# Fitting an antibody to a PqqD family protein

The site posed a mixed chemical problem: aromatic and aliphatic side chains lay among hydroxyls, carboxylates and exposed strand backbone. A binder had to cover the greasy surface without stranding polar groups. The target was an HPr-rel-A system PqqD family protein from Ignavibacteria, and the binder an antibody Fv. All structures, and every gain, loss or tie, were computed rather than measured.

Target sequence: MVNFIIPENIAISESGFLFLAGTGETFTLNQIGKEIFNLIRSKSSEEEIINSIVNDYDIDKATAHKDFADFISQLKHYSILKEA

Starting Fv: VH: QVQLVQSGAEVKKPGSSVKVSCKASGGNFSIMIISWVRQAPGQGLEWMGWIFPIDGITNYAQKFQGRVIITADESSNTAYMELNSLKSEDTAVYYCAKVLEEILSKGLIEDYVGPDIWGQGTMVTVSS VL: DIVLTQTPLSLPVSLGDQASISCRSSQSLLLSHGNNRLHWYLQKPGQSPKLLIYKASNRASGVPDRFSGSGSGTDFTLKISRVEAEDLGVYFCSQSLDGSSITFGAGTKLELK

This is the structural model for those sequences.
Amino acid sequence: MVNFIIPENIAISESGFLFLAGTGETFTLNQIGKEIFNLIRSKSSEEEIINSIVNDYDIDKATAHKDFADFISQLKHYSILKEA
Amino acid sequence: QVQLVQSGAEVKKPGSSVKVSCKASGGNFSIMIISWVRQAPGQGLEWMGWIFPIDGITNYAQKFQGRVIITADESSNTAYMELNSLKSEDTAVYYCAKVLEEILSKGLIEDYVGPDIWGQGTMVTVSS
Amino acid sequence: DIVLTQTPLSLPVSLGDQASISCRSSQSLLLSHGNNRLHWYLQKPGQSPKLLIYKASNRASGVPDRFSGSGSGTDFTLKISRVEAEDLGVYFCSQSLDGSSITFGAGTKLELK
Repeated sequence: MVNFIIPENIAISESGFLFLAGTGETFTLNQIGKEIFNLIRSKSSEEEIINSIVNDYDIDKATAHKDFADFISQLKHYSILKEA
Repeated sequence: QVQLVQSGAEVKKPGSSVKVSCKASGGNFSIMIISWVRQAPGQGLEWMGWIFPIDGITNYAQKFQGRVIITADESSNTAYMELNSLKSEDTAVYYCAKVLEEILSKGLIEDYVGPDIWGQGTMVTVSS
Repeated sequence: DIVLTQTPLSLPVSLGDQASISCRSSQSLLLSHGNNRLHWYLQKPGQSPKLLIYKASNRASGVPDRFSGSGSGTDFTLKISRVEAEDLGVYFCSQSLDGSSITFGAGTKLELK
């Protein structure tokens, strides 16, 4: 499993608001995105995160894997998330 | 479709304050970013600040820091901009604007770009 | 503070002309992931500003194909391929790179000769 690091300059609010102090960019995560982000921050495994998504939402495991991978790709693209 | 409707024109004396309202219809007000921009007669646009209503997080332009207060009322879908200690040079049209959201990852993440949908403007005249 | 310098400040045209407006930034607006945080607005006489182009080159919804944006880093251009009467007004560039210092250019007035 690849370890992910959330840079120290990334702040997230309880509502899912992200402000990137280095670039001035702002984003909002929805409820699912916020849940995934917080699980990553707390060092949950990919399997734990996928199971949480499947249990909390009405989607199958294959769809959860695909959506998680896409979300991670976007977070990495915008430098909100990095590989250790 | 989002629409923003602002309160009516105001005439103020120097040293007083003005509070302009901006009511949103359509969309999800709580997670919009509402920006405030003013335009003095015959002049360009000047950004004042923005608010993210659900958290009440604000960001003010340095020029207005200490004189401007931007607030939001989620129950009425209304943002407010209050400018204190008015001077004649504060005579301007004041706009609220919703910042454009670019949707990513099926909506799990949204990127905020810049003002997109603007209110009609509120003329504030400060008579010396 | 990021300063945006527009040229020209006044652009007299005839209908059907091509028009070109420049915006130069005091520092690069290009982020590492490839986005330029530079936007273009039109304010028609007596109206609120309207977003035309965002992130340097993307047309906003409902904006005609005759509008195009280009440039990267510090130098940006808005072009109108064939000016129509409804295009007259003041054009502003805007940057959103520093969330605490969002700025606008001084404007370019597009007007009939």

Numbering is sequential along each chain. H: and L: mark the binder's heavy and light chains, and target residues have no prefix. Each trial was compared with the baseline, the best design up to that point.

## Trial 1

H:D55→T with H:I109→W scored far below the baseline. In CDR-H2, H:D55 had hydrogen-bonded to S13 and S15, while H:I109 in CDR-H3 had rested against F27, L29 and F71. Shortening the first or enlarging the second may have spoiled the fit, but the variant could not be placed reliably.

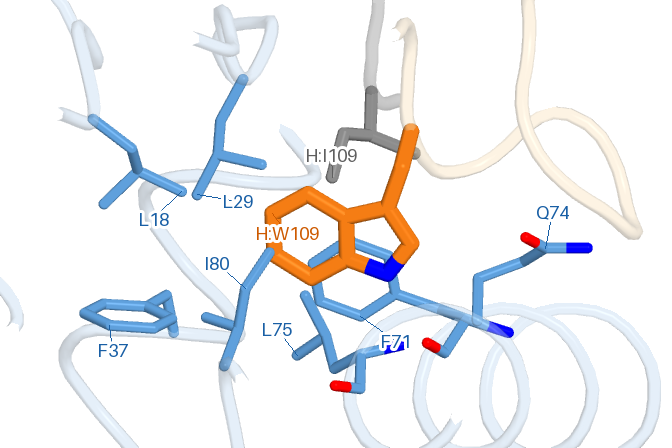
H:I109→W near L29, F71 and L75, laid onto the earlier pose, with the old side chain gray, the new one orange and the target blue. Dashes in these pictures mark polar contacts in a single prediction; the discussion ignores those that don't recur across predictions.

## Trial 2

H:L108→H came out behind in the prediction. This CDR-H3 leucine had contacted G33 and F71 and paired its backbone with N30. Polar histidine may have suited that greasy spot less well, although its pose was uncertain.

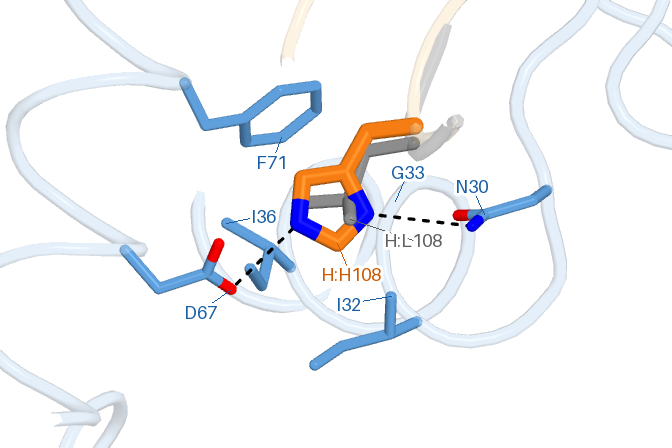
H:L108→H near N30, G33 and F71.

## Trial 3

H:I109→E, together with L:L97→V, was predicted to bind worse. The first put a charge where isoleucine had met hydrophobic residues; the second altered a CDR-L3 residue whose backbone had bonded to G24. Burying a carboxylate is costly, but no dependable structure supported that explanation.

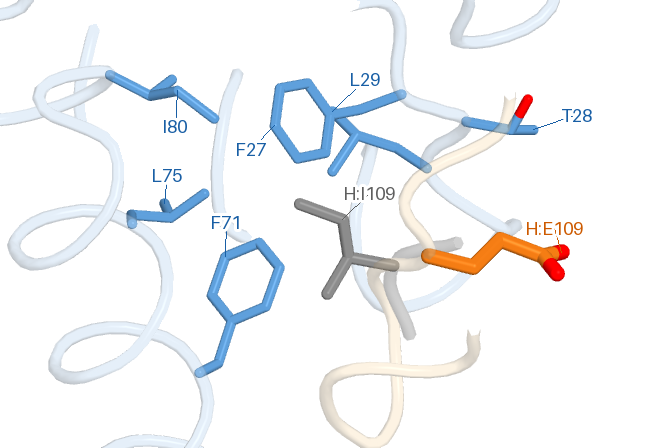
H:I109→E near F27, L29 and F71.

## Trial 4

H:G107→E plus H:L108→F scored below the baseline. Both original residues had bonded to N30 through their backbones. Larger side chains might have crowded this turn, though the binding geometry remained unresolved.

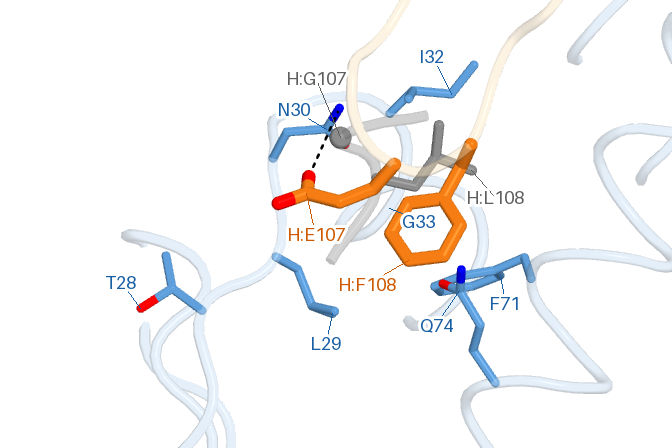
H:G107→E and H:L108→F near N30, G33 and F71.

## Trial 5

L:G99→Y was predicted to bind better. The CDR-L3 glycine had only grazed G24, whereas tyrosine lay against both G24 and F19. Covering this surface with a ring apparently outweighed the loss of the contact between H:I33 and F17. The variant became the baseline.

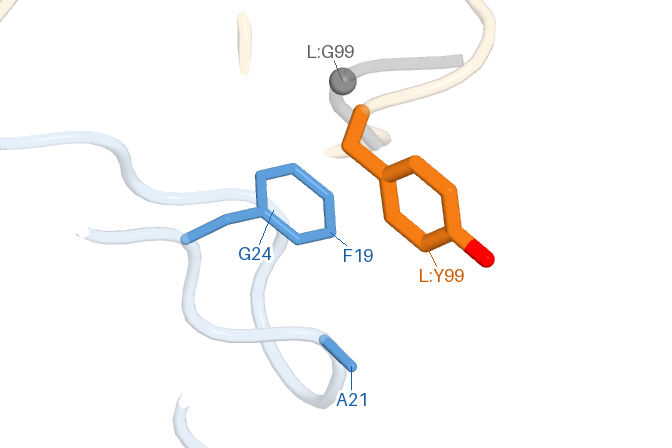
L:G99→Y beside F19, A21 and G24.

## Trial 6

H:D111→N and H:V113→E, both in CDR-H3, together came out ahead in the prediction. The aspartate had touched F27 and sat close to the like-charged E25. Neutral asparagine paired its backbone with T26 and hydrogen-bonded to T26 and T28. Glutamate also bonded to T26, where valine had made no lasting contact.

H:L104 gained contacts with F27 and Q74, while H:G107 and H:L108 lost backbone bonds to N30. Less repulsion and better strand bonding may both have helped. The pair was carried forward.

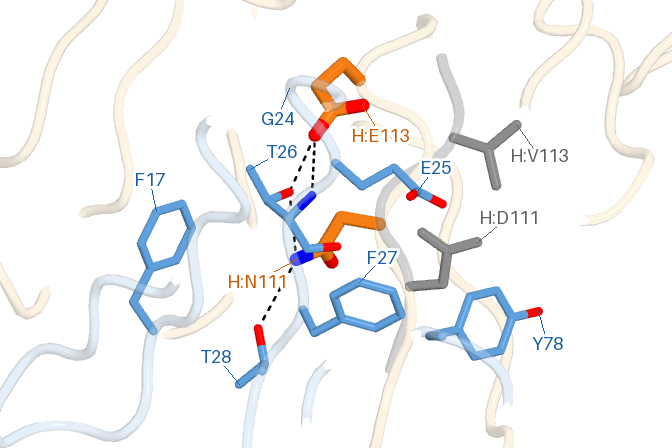
H:D111→N and H:V113→E near E25, T26 and T28.

## Trial 7

H:K106→S scored above the baseline and was kept. The CDR-H3 lysine had formed a salt bridge with D67; serine instead made a backbone hydrogen bond to N30. Elsewhere, H:I57 reached F19, H:N111 met F27, and L:Y99 paired its backbone with G24. Exposed salt bridges often contribute little, and the smaller residue may have let the loop settle.

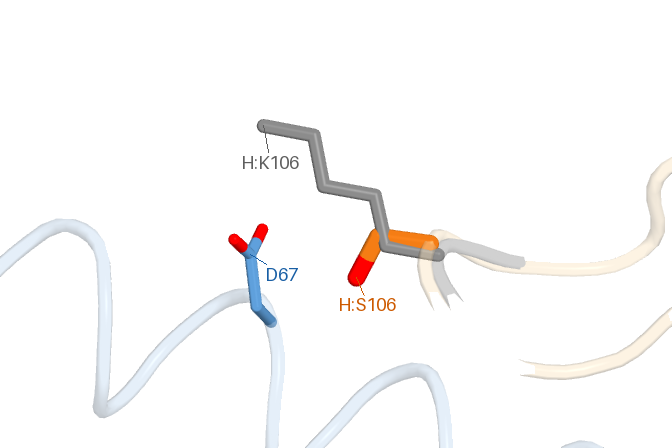
H:K106→S near D67.

## Trial 8

With L:H33→F, the design was predicted to bind worse. The CDR-L1 histidine had hydrogen-bonded to E25 and leaned on Y78. Phenylalanine, which has no side-chain donor, touched only H77. Losing a partner for the carboxylate was a likely cost.

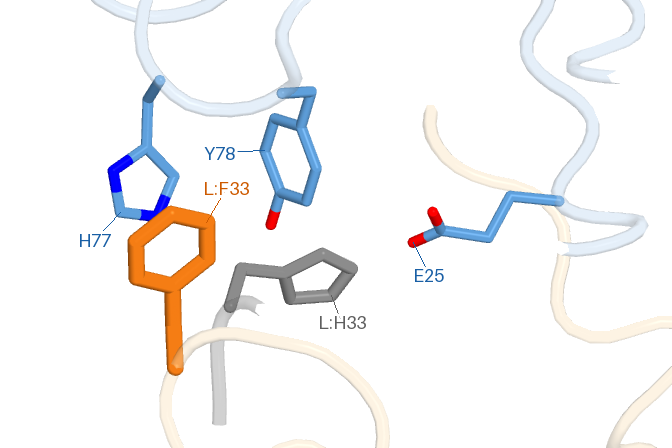
L:H33→F near E25, H77 and Y78.

## Trial 9

L:Y99→F came out behind in the prediction. The ring still covered F19, G24 and T26, but the backbone bond to G24 disappeared, as did several heavy-chain contacts. The hydroxyl had no evident target partner, so its contribution may have been indirect.

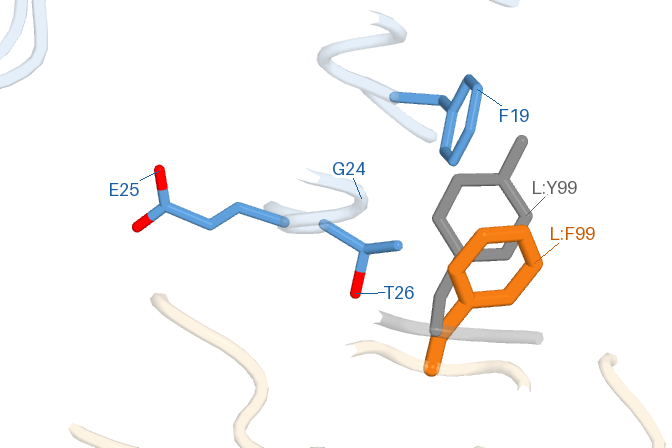
L:Y99→F beside F19, G24 and T26.

## Trial 10

H:S106→Y combined with H:I109→H fell far below the baseline in the prediction. Tyrosine traded serine's backbone bond to N30 for contacts with I32 and D67. H:I109 by then lay on T28; histidine kept its backbone pairing there but lost the side-chain packing. Either change could have unsettled CDR-H3.

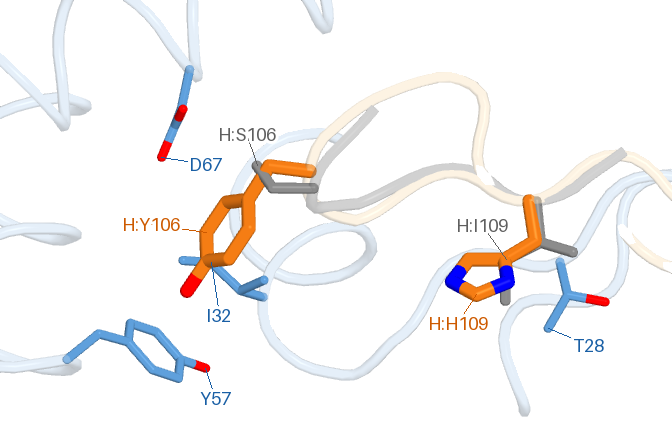
H:S106→Y and H:I109→H near T28, I32 and D67.

## Trial 11

The pair H:I109→L and H:E113→D was predicted to bind far worse. Leucine preserved both contacts with T28, but aspartate, one methylene shorter than glutamate, lost its hold on T26. Insufficient reach was a plausible cause, although isoleucine's strand-favoring β-branch was removed too.

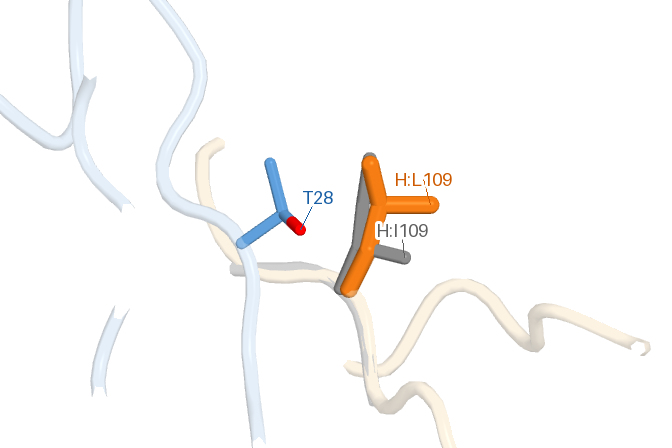
H:I109→L beside T28.

## Trial 12

H:I57→L with H:L104→F scored far below the baseline. The CDR-H2 residue moved from F19 to F17. In CDR-H3, phenylalanine kept leucine's contacts with Q74 and Y78 but missed F27, and H:L108 lost F71 and Q74. Both positions stayed hydrophobic, suggesting that shape mattered.

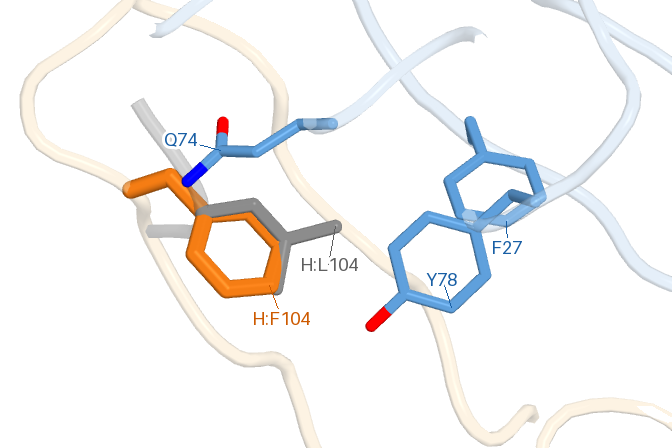
H:L104→F near F27, Q74 and Y78.

## Trial 13

L:D98→S scored about level with the baseline and was not adopted. Either residue only brushed G24, so this CDR-L3 charge seemed to matter little. H:E113 lost its bond to the T26 backbone without an evident penalty.

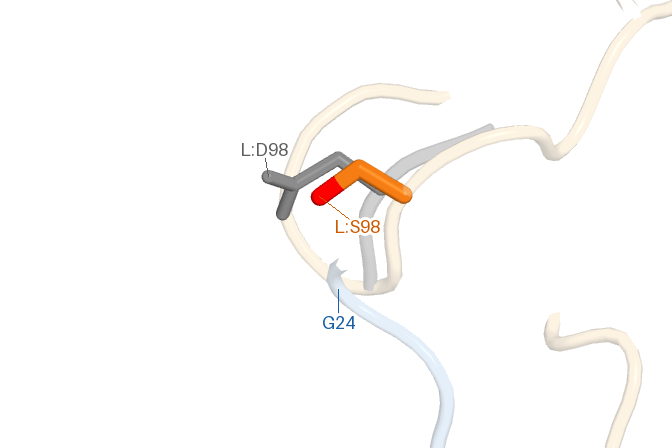
L:D98→S near G24.

## Trial 14

H:F52→W and H:I57→T, both in CDR-H2, came out behind in the prediction. Tryptophan extended the ring contact from F17 to S15 and G16, but threonine gave up isoleucine's contact with F19, and H:D55 lost its bond to S15. The wider ring may not have repaid those losses.

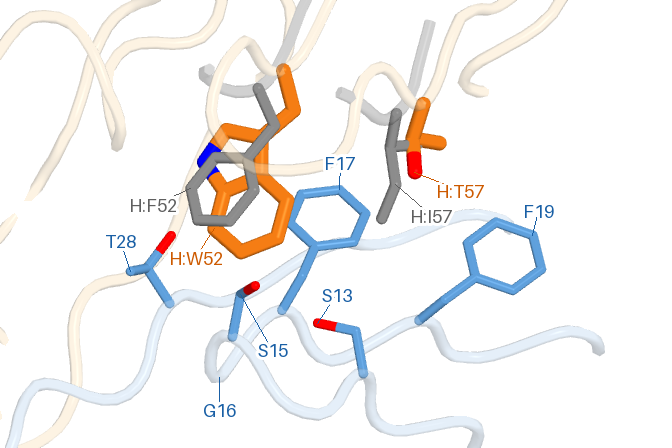
H:F52→W and H:I57→T near S15, F17 and F19.

## Trial 15

H:N111→Q was predicted to bind worse. Glutamine retained the backbone pairing with T26 and the hydrogen bond to T28, but lost asparagine's additional bond to T26. H:I33 and H:I57 also left F17 and F19. The longer amide probably fitted the two threonines less exactly.

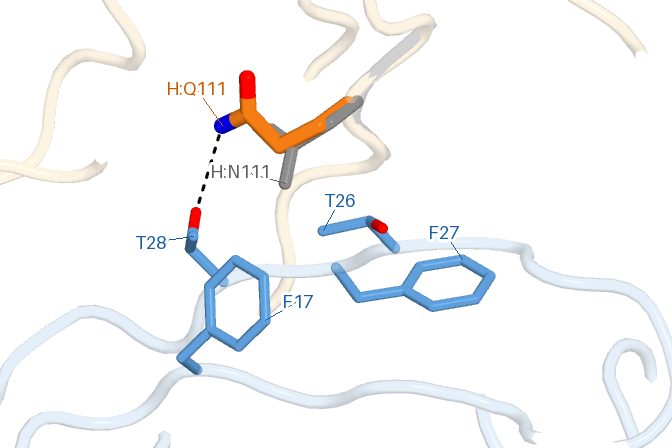
H:N111→Q near T26, F27 and T28.

## Trial 16

H:L108→I with H:E110→V scored above the baseline. Isoleucine kept leucine's contacts with F27, F71 and L75 and exchanged Q74 for L29. Valine still touched F27 and Y78, giving up glutamate's hydrogen bond to Y78 but removing a negative charge near E25.

H:S105 and H:S106 gained hydrogen bonds to the helix at D70, and H:S105 also to Q74, as loop bonds to N30 were lost. Better hydrophobic fit and less repulsion were both plausible contributors. Both mutations entered the baseline.

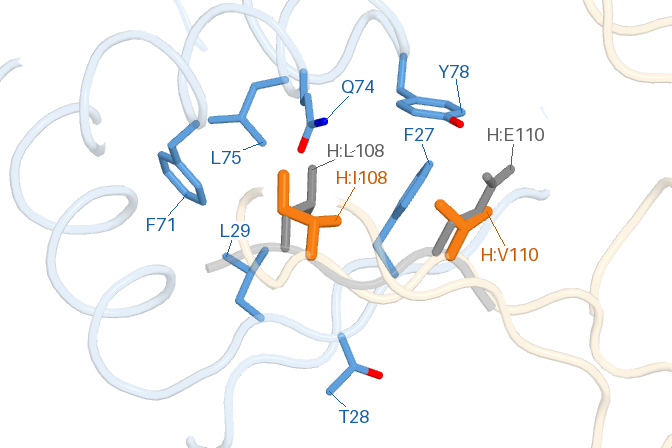
H:L108→I and H:E110→V near F27, L29, F71 and Y78.

## Trial 17

H:F52→I plus H:N111→R came out roughly even in the prediction. Isoleucine kept F17 and exchanged T28 for F19. Arginine abandoned the bonds to T26 and T28, instead forming a salt bridge with E25 and lying against F27 and Y78. The pose shifted, apparently swapping one set of interactions for a comparable one. The baseline was unchanged.

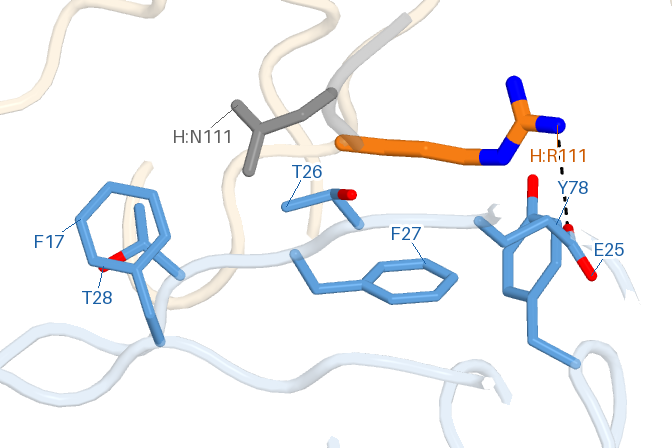
H:N111→R near E25, F27 and Y78.

## The final design

The best design came from trial 16 and carried H:K106→S, H:L108→I, H:E110→V, H:D111→N, H:V113→E and L:G99→Y. It was predicted to bind far better than the starting Fv, with a confidently modelled interface.

Final Fv: VH: QVQLVQSGAEVKKPGSSVKVSCKASGGNFSIMIISWVRQAPGQGLEWMGWIFPIDGITNYAQKFQGRVIITADESSNTAYMELNSLKSEDTAVYYCAKVLEEILSSGIIVNYEGPDIWGQGTMVTVSS VL: DIVLTQTPLSLPVSLGDQASISCRSSQSLLLSHGNNRLHWYLQKPGQSPKLLIYKASNRASGVPDRFSGSGSGTDFTLKISRVEAEDLGVYFCSQSLDYSSITFGAGTKLELK

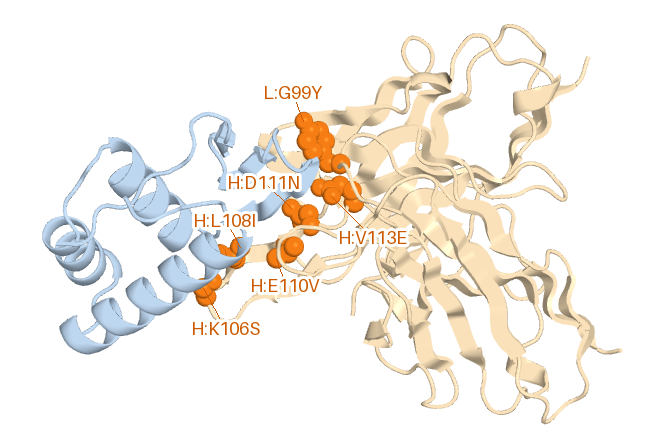
The final complex, with the target pale blue, the binder pale orange and the side chains that differ from the start as orange spheres.

## What the predictions favor

The models favored a CDR-H3 that paired with the target strand while filling the neighboring hydrophobic surface. H:I109 and H:N111 supplied backbone bonds to T28 and T26, reinforced by the asparagine amide and the long carboxylate of H:E113. Aliphatic residues at H:104, H:108 and H:110 covered F27, L29, F71, L75 and Y78, and small serines at H:105 and H:106 bonded to D70 and Q74.

Around this core, H:I33, H:W50 and H:F52 covered F17, H:I57 and L:Y99 covered F19, and H:D55 bonded to S13 and S15. E25 was met by a hydrogen-bond donor at L:H33 and a positive charge at L:R37.

The predictions argued against acidic residues near E25, histidine at H:108, glutamine at H:111, and phenylalanine at L:33 or L:99. Added bulk at H:104 and from H:106 to H:109, and a shorter acid at H:113, also warranted caution, although that evidence came from paired mutations.